The target is the ATP-dependent DNA helicase RecQ from Staphylococcus.

Target sequence: MILQLKKLLSNEVEVFTTPFKQKATEKVFINTVEGVDRVLFSQLVEVRKKLSDKLTIAPVSIFSDYTLEEFAKRKPASKQDMINIDGVGSYKLKHYCPAFLETIQNYKAKV

Starting nanobody, numbered sequentially along the chain: QVQLQESGGGLVQPGGSLRLSCAASGTVSSFIDSGWYRQAPGKERELVASISFLGNKKYAESVEGRFTISRDNVKNTLYLQMNSLKPEDTAMYYCRDDWIESWGQGTQVTVSS

Computed backbone of the complex, before any changes:
Amino acid sequence: MILQLKKLLSNEVEVFTTPFKQKATEKVFINTVEGVDRVLFSQLVEVRKKLSDKLTIAPVSIFSDYTLEEFAKRKPASKQDMINIDGVGSYKLKHYCPAFLETIQNYKAKV
Amino acid sequence: QVQLQESGGGLVQPGGSLRLSCAASGTVSSFIDSGWYRQAPGKERELVASISFLGNKKYAESVEGRFTISRDNVKNTLYLQMNSLKPEDTAMYYCRDDWIESWGQGTQVTVSS
């Protein structure tokens, strides 16, 4: 139980405390290359904040953290890819998604 | 609902410069994603320059290096600086705010000796 909490709270602890599930840890870690997914997620959170400030609405009204985590994980390349992600409807696809798509595309071009 | 008003057009000699401005009446336009278009007689309206929310700029090949799009987020004003103007730049110029899907009435730019 305590070991599981340490695993959830720290990546370094996960490396030291998961000798029996290294394969699953590596698969999840590969999907977030060296915290690159965490870096992208941070950038998407910044975009959400800038957009919500400009529009004077709550950040969650743009996209939830869950949806931004899916963006950082799946790295959609098009609106067609984005509409299939939970939390993306036609209004958000038209108005909000362009900024996030551009961020993802720019991120992928540098990495 | 919101009207966009272009200004800054006029008659100019080849090689000259003009700066177009686009202002919104009302509080709904923010130029989050916006652009300048132009239409010459007998031609279709074409994109000249665009600027995204993140500030990325795109230009038509025919104007790249000569035109600069910019946005003033405090004044909610969109600009097009046009340098090294050529007769082929003669057209009615329109601004567009993609958020409200609205056009201005246009400002005429004429490049002639």
């Amino acid at each position: 139980m305590i070991l599981q909490l340490k695993k959830l709270l720290s990546n370094e602890v996960e490396v030291f405390t998961t000798p029996f599930k290294q394969k699953a840890t590596e698969k999840v870690f590969i999907n977030t290359v060296e915290g690159v997914d965490r870096v992208l997620f941070s950038q998407l959170v910044e975009v959400r904040k800038k957009l919500s400030d400009k529009l004077t609405i709550a950040p969650v009204s743009i996209f939830s953290d869950y949806t931004l985590e899916e963006f950082a994980k799946r790295k959609p390349a098009s609106k067609q890819d984005m509409i299939n992600i939970d939390g993306v409807g036609s209004y958000k696809l038209k108005h909000y998604c362009p900024a996030f798509l551009e961020t993802i595309q720019n991120y992928k071009a540098k990495v | 609902q919101v009207q966009l008003q272009e200004s800054g057009g006029g008659l100019v000699q080849p090689g000259g410069s003009l700066r177009l401005s686009c202002a919104a009446s009302g509080t709904v336009s923010s130029f989050i994603d916006s652009g300048w278009y132009r239409q010459a007689p007998g031609k279709e309206r074409e994109l000249v320059a665009s600027i995204s929310f993140l500030g990325n700029k795109k230009y038509a090949e025919s104007v790249e290096g000569r035109f600069t799009i910019s946005r003033d987020n405090v004044k909610n004003t969109l600009y097009l600086q046009m340098n090294s103007l050529k007769p082929e730049d003669t057209a009615m110029y329109y601004c567009r705010d993609d958020w409200i899907e609205s056009w201005g009435q246009g400002t005429q730019v004429t490049v002639s000796s």

Every structure and binding outcome here is a computed prediction, and none has been measured.

Problem: The first step is Ser29→Ala + Leu54→Ile + Asn56→Thr. Binder Ser29 has no steady contact, Leu54 rests on target Glu102 and Thr103, and Asn56 packs and hydrogen-bonds with Glu102. Is the variant predicted to bind worse than the starting design?

Solution: No, better, and it becomes the template for further substitutions. Ala29 stays out of contact, Ile54 packs against Glu102, and Thr56 keeps the hydrogen bond. The contacts don't explain the gain.

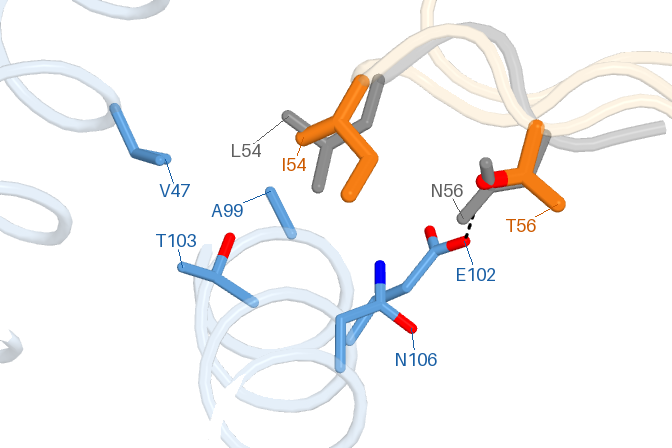
Leu54→Ile + Asn56→Thr near target Glu102 and Thr103, with old side chains gray, new ones orange and target residues blue. Throughout, dashed lines are the polar contacts of just the one model drawn; a bond that most other predictions lack is treated as absent in the text.

Problem: Binder Ile32 touches target Leu51, Lys54 and Leu55, Ile54 touches Glu102, and Trp99 lies against Leu55, His95 and Tyr96. Would Ile32→Tyr + Ile54→His + Trp99→Ser be expected to outcompete the template?

Solution: No, it would plausibly lose badly. No reliable pose emerges, perhaps because three hydrophobic contacts change at once.

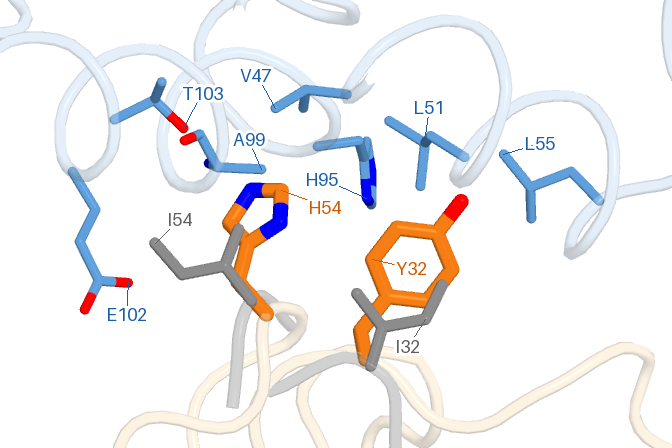
Ile32→Tyr + Ile54→His overlaid on the template's pose, near target Leu51, Leu55 and Glu102.

Problem: Is Ile54→Leu, restoring the binder's original residue against target Glu102, likely to hurt the interaction?

Solution: No, predicted binding stays about the same, and the template keeps Ile54. Leucine reaches target Thr103 as well, but either branched hydrocarbon seems to serve. The first step's gain therefore probably comes from its other substitutions.

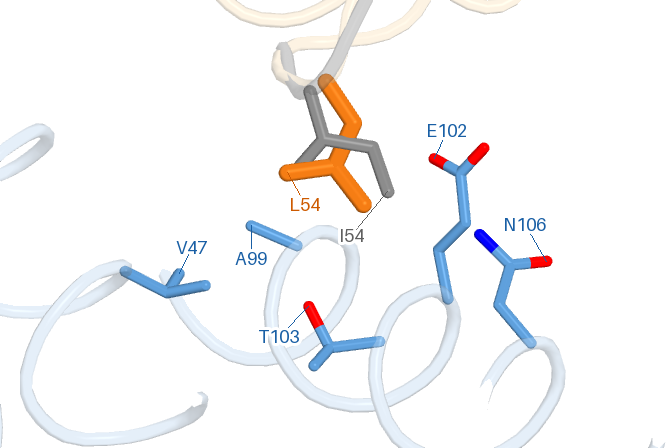
Ile54→Leu near target Glu102 and Thr103.

Problem: Binder Phe53 nestles against target Lys50, Leu51, Lys54 and Ala99, while Ile54 touches Glu102. Is the predicted effect of Phe53→Arg + Ile54→Gln on affinity enhancing, neutral or detrimental?

Solution: Strongly detrimental, with no dependable pose. Two nonpolar side chains turn polar, and arginine may also be repelled by the target's lysines.

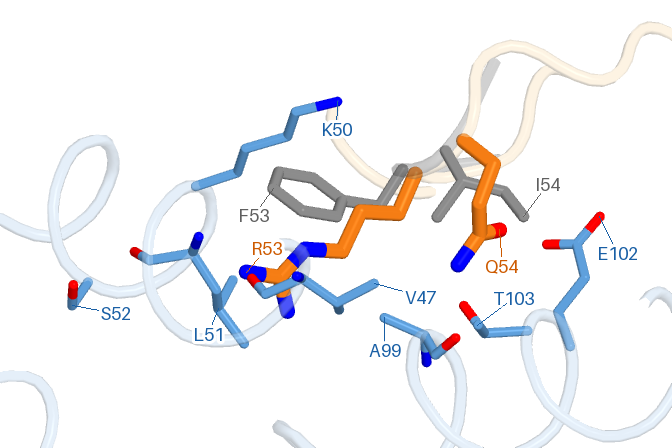
Phe53→Arg + Ile54→Gln overlaid on the template's pose, near target Lys50, Leu51 and Glu102.

Problem: Ile32→Ser replaces the binder side chain lying on target Leu51, Lys54 and Leu55. Is modelled binding worse than the template's?

Solution: Yes. Ser32 makes no lasting contact, probably being too small and polar to cover the leucines. Binder Asn76 takes over Asn73's hydrogen bond to target Lys54, and Trp99 gains one to the backbone of target His95, but these evidently don't compensate.

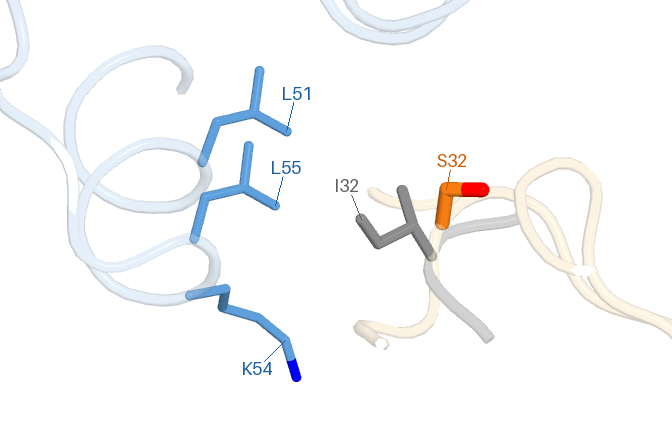
Ile32→Ser beside target Leu51, Lys54 and Leu55.

Problem: Binder Asp33 grazes target Pro98, and Trp99 covers Leu55, His95 and Tyr96. Would Asp33→Leu + Trp99→Ser be predicted to beat the template?

Solution: No, it would plausibly lose. Neither new residue holds a contact, and binder Ile32 and Asn73 both let go of target Lys54. Losing the large ring is a likely cause, though this pair can't isolate it.

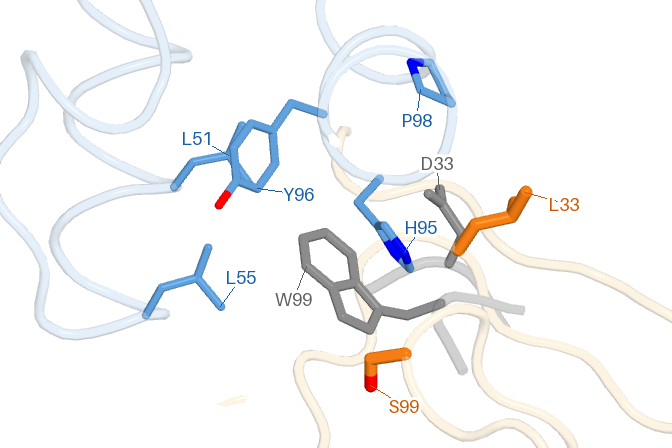
Asp33→Leu + Trp99→Ser near target Leu55, His95, Tyr96 and Pro98.

Problem: Binder Ala29, in the CDR1 loop, has no steady contact with the target. Is Ala29→His likely to hurt?

Solution: No, the predicted interaction is about the same, and Ala29 stays. Histidine finds no partner either, so its extra bulk presumably sits clear of the target.

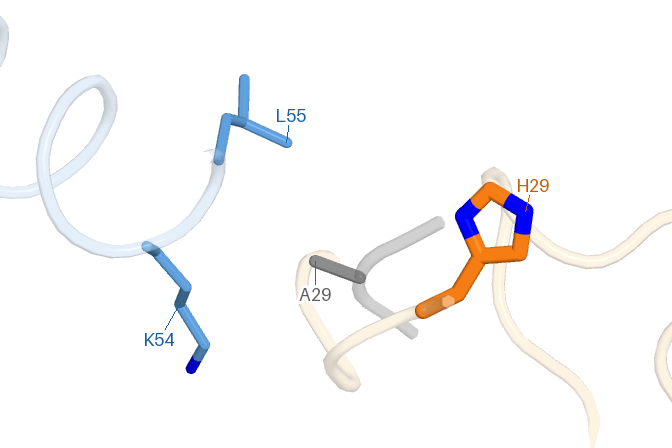
Ala29→His near target Lys54 and Leu55.

Problem: Phe53→Met changes the binder residue touching target Lys50, Leu51, Lys54 and Ala99. How should its predicted effect on affinity be classified?

Solution: Strongly detrimental. Methionine keeps the other contacts but misses Lys54, and new packing of binder Thr56 on target Glu102 and Trp99 on Leu51 doesn't rescue it. Hydrophobicity alone seems insufficient here, where a flat, rigid ring probably fits better than a flexible chain.

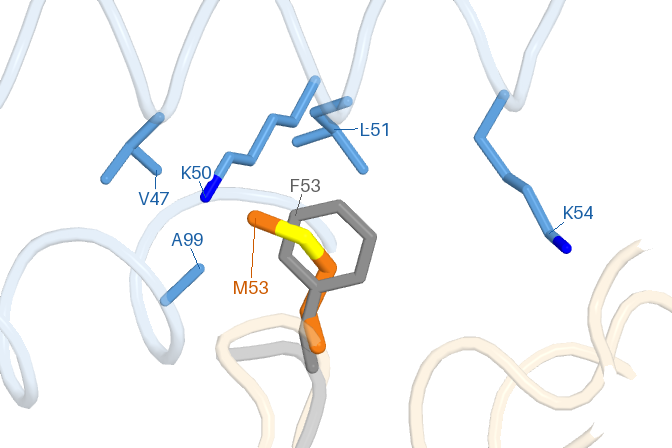
Phe53→Met among target Lys50, Leu51, Lys54 and Ala99.

Problem: Binder Glu101 forms a salt bridge with target Lys94. Is the Glu101→Gln variant predicted to bind worse?

Solution: Yes. Glutamine only brushes Lys94. It has nearly glutamate's shape but no charge, which suggests that the charge is what counts.

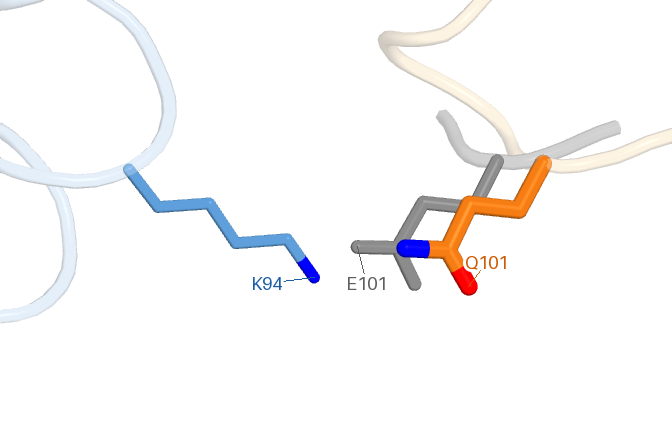
Glu101→Gln beside target Lys94.

Problem: Binder Ser30 skims target Lys54, and Trp99 sits on Leu55, His95 and Tyr96. Would Ser30→Ala + Trp99→Phe be expected to outcompete the template?

Solution: Yes, plausibly, and it becomes the new template. Phe99 keeps tryptophan's partners, Ala30 hydrogen-bonds to target Lys54 through its backbone, and binder Asn76 replaces Asn73 in bonding to that lysine. The smaller ring appears sufficient, although either substitution could supply the gain.

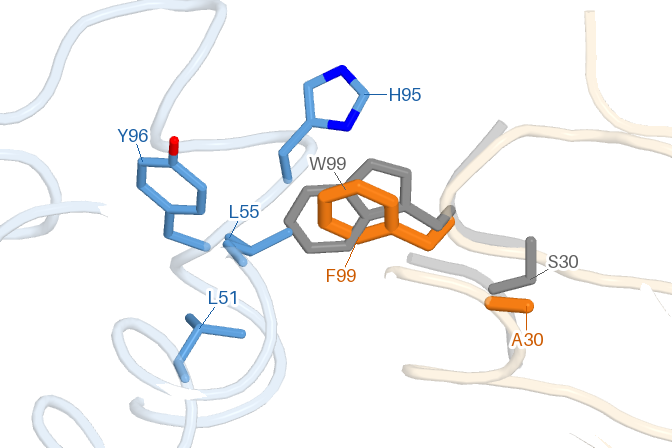
Ser30→Ala + Trp99→Phe, with target Leu55, His95 and Tyr96.

Problem: Binder Ala29 now grazes target Lys54 and Leu55, while Ile32 packs against both and Leu51. Is Ala29→Val + Ile32→Thr likely to hurt?

Solution: Yes, the prediction is far worse. Val29 loses contact and Thr32 hardly reaches Leu51. Target Lys54 trades its hydrogen bonds with binder Ala30 and Asn76 for one with Asn73, and ends up near the like charge of binder Arg71. As with serine, a smaller polar residue at 32 may be the trouble, though Val29 could contribute.

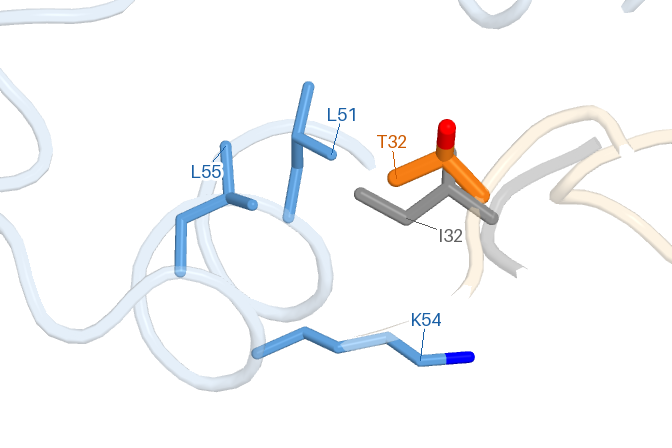
Ile32→Thr beside target Leu51, Lys54 and Leu55.

Problem: The backbone of binder Val28 hydrogen-bonds to target Lys54, and Ile54 rests on Glu102. Is Val28→Ser + Ile54→Leu predicted to be enhancing, neutral or detrimental?

Solution: Neutral, so the template stands. Ser28 keeps the bond, as a backbone interaction allows, and Leu54 again adds target Thr103. Binder Asn76 loses its bond to Lys54 at no apparent net cost.

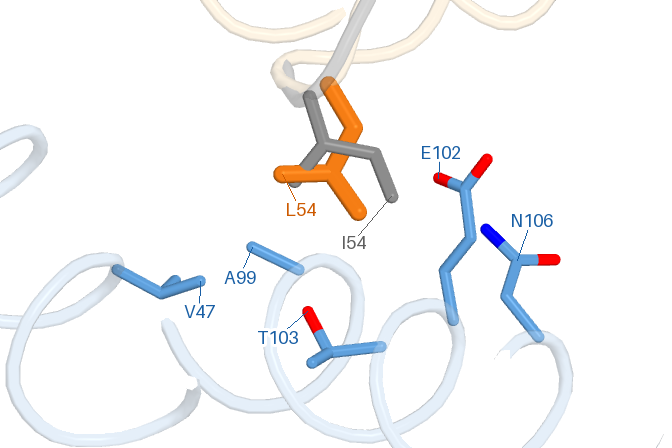
Ile54→Leu, with target Glu102 and Thr103.

Problem: Binder Lys58, in CDR2, makes no steady contact with the target. Is the Lys58→Asn variant predicted to bind worse?

Solution: Yes. Asn58 makes no contact either, so the contacts leave this loss unexplained.

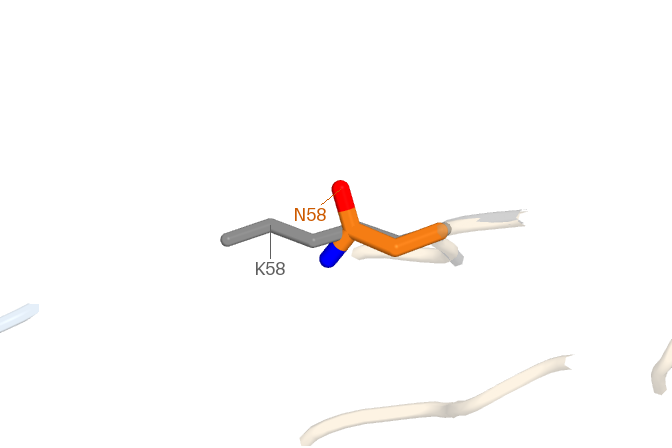
Lys58→Asn, with no target residue close enough to draw.

Problem: Binder Ile100, in CDR3, also lacks a steady target contact. Would Ile100→Phe be expected to outcompete the template?

Solution: Yes, plausibly, and it is carried forward as the template. Phe100 stays off the target, but binder Ala29 now packs against target Lys54 and Leu55, and Asn73 takes back the Lys54 hydrogen bond from Asn76. The benefit may be indirect, through how the loops settle.

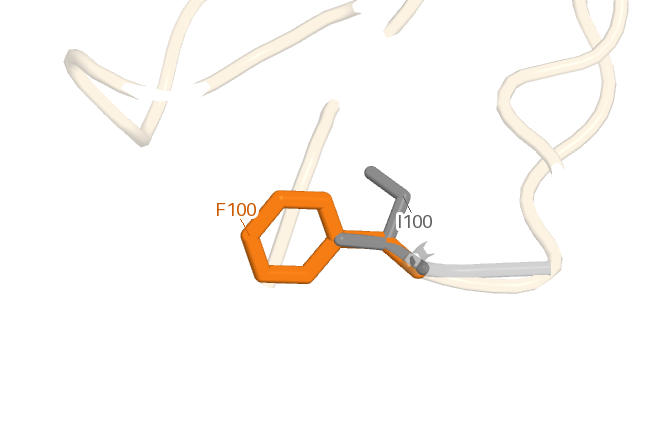
Ile100→Phe, with no target residue close enough to draw.

Problem: Binder Ser52 hydrogen-bonds to target Glu102, and Phe53 contacts Lys50, Leu51, Lys54 and Ala99. Is Ser52→Ile + Phe53→Tyr likely to hurt?

Solution: Yes, severely, and no trustworthy pose is predicted. Isoleucine can't supply serine's hydrogen bond, and tyrosine's hydroxyl may not fit where phenylalanine does. Either could be responsible.

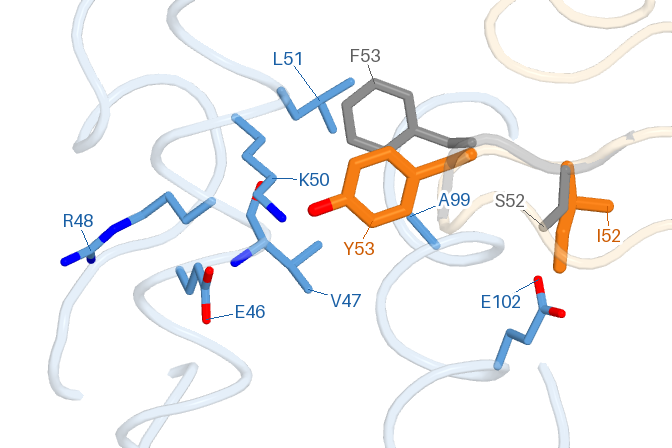
Ser52→Ile + Phe53→Tyr overlaid on the template's pose, near target Lys50, Leu51 and Glu102.

Problem: Binder Phe99 lies across target Leu55, His95 and Tyr96. How does Phe99→Leu rate for predicted affinity?

Solution: Strongly detrimental. Leucine retains only His95, and binder Ala29 stops packing on target Lys54. Tryptophan and phenylalanine both span this patch while leucine and serine don't, which points to a need for a broad aromatic face.

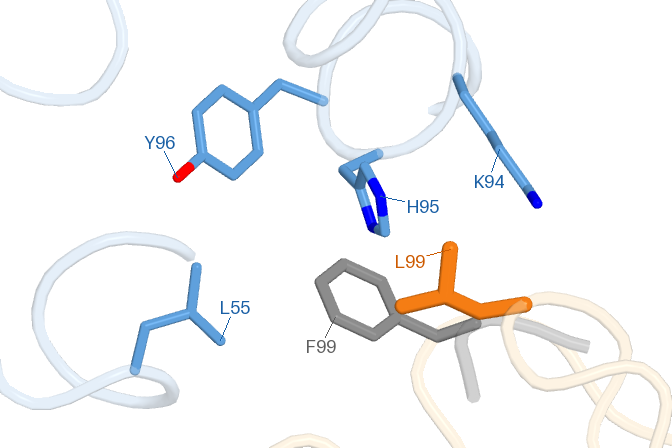
Phe99→Leu near target Leu55, His95 and Tyr96.

Problem: Binder Phe53 sits among target Lys50, Leu51, Lys54 and Ala99, and Thr56 hydrogen-bonds to Glu102. Is Phe53→Tyr + Thr56→Ala predicted to bind worse?

Solution: Yes, far worse, and the pose shifts. Tyr53 lands on target Lys50 and Asp53, and Ala56 loses contact. Binder Val28 and Asn73 pick up packing, but Ala29 slips off target Lys54, Ile32 off Leu55 and Ile54 off Glu102. The added hydroxyl, the missing hydrogen bond or both may unseat the binder.

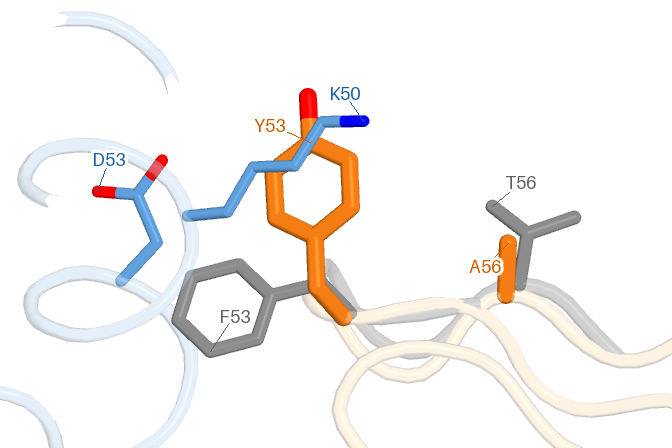
Phe53→Tyr + Thr56→Ala near target Lys50 and Asp53, with the old binder overlaid on the new pose.

Problem: Binder Ser52 and Thr56 both hydrogen-bond to target Glu102, and Phe53 packs around Leu51. Would Ser52→Leu + Phe53→Gly + Thr56→Asn be expected to beat the template?

Solution: No, it would plausibly lose by a wide margin, with no convincing pose. Asn56 bonds to Glu102 in the starting design, so the lost ring and serine hydroxyl are the likelier causes.

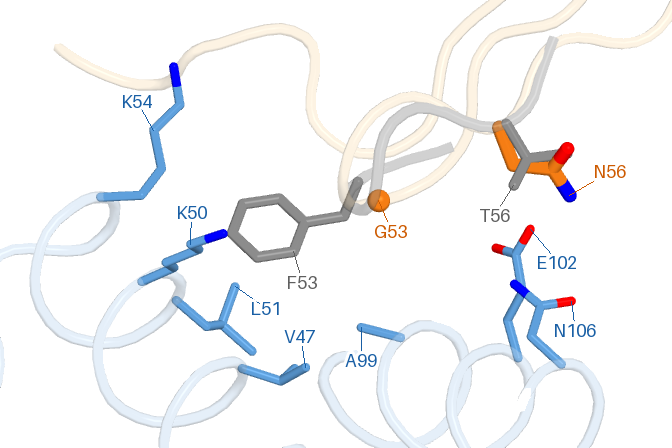
Phe53→Gly + Thr56→Asn overlaid on the template's pose, near target Leu51, Lys54 and Glu102.

Problem: Ser52→Asp changes one of the binder's hydrogen-bond donors to target Glu102. Is it likely to hurt?

Solution: Yes, the predicted damage is large, and no reliable pose is found. Aspartate removes the donor and would put a negative charge beside the glutamate, probably turning attraction into repulsion.

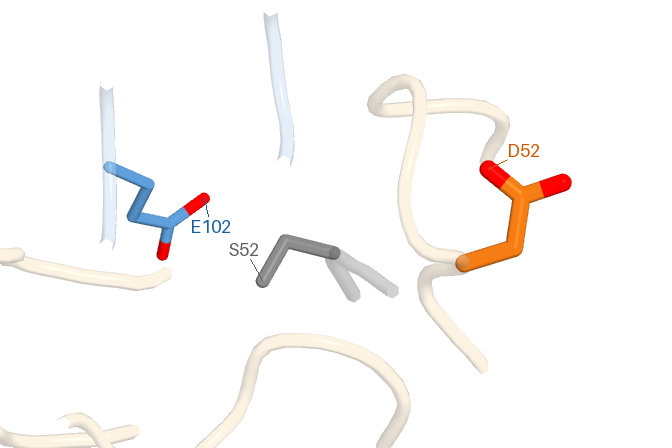
Ser52→Asp overlaid on the template's pose, beside target Glu102.

The best design overall is the template left by the Ile100→Phe step, carrying Ser29→Ala + Ser30→Ala + Leu54→Ile + Asn56→Thr + Trp99→Phe + Ile100→Phe. It is predicted to bind far better than the start, with a confidently modelled interface.

Final sequence: QVQLQESGGGLVQPGGSLRLSCAASGTVAAFIDSGWYRQAPGKERELVASISFIGTKKYAESVEGRFTISRDNVKNTLYLQMNSLKPEDTAMYYCRDDFFESWGQGTQVTVSS

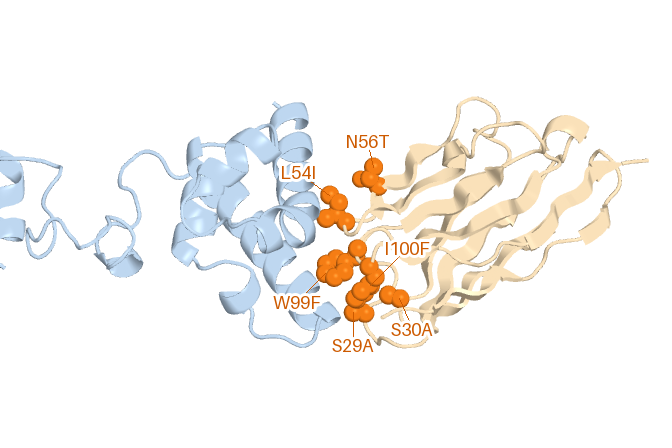
The final complex, with the target pale blue, the binder pale orange and side chains that differ from the start as orange spheres.

The predictions favor a binder that covers the target's helical surface around Leu51, Lys54 and Leu55 with well-fitted nonpolar side chains. That means phenylalanine at binder position 53, isoleucine at 32, and an aromatic ring at 99 that also reaches target His95 and Tyr96. Binder Ala29 adds packing, while the Ala30 backbone and framework Asn73 hydrogen-bond to target Lys54.

Around this core, they favor small neutral donors at binder positions 52 and 56 for target Glu102, isoleucine or leucine at 54, and a negative charge at 101 for target Lys94. Binder Lys58 and Phe100 are also preferred, despite making no steady contact. The changes they argue against are small polar residues at 32, non-aromatic ones at 53 or 99, an acid at 52 and a neutral residue at 101. Tyrosine at 53 is suspect too, though it appears only alongside other substitutions.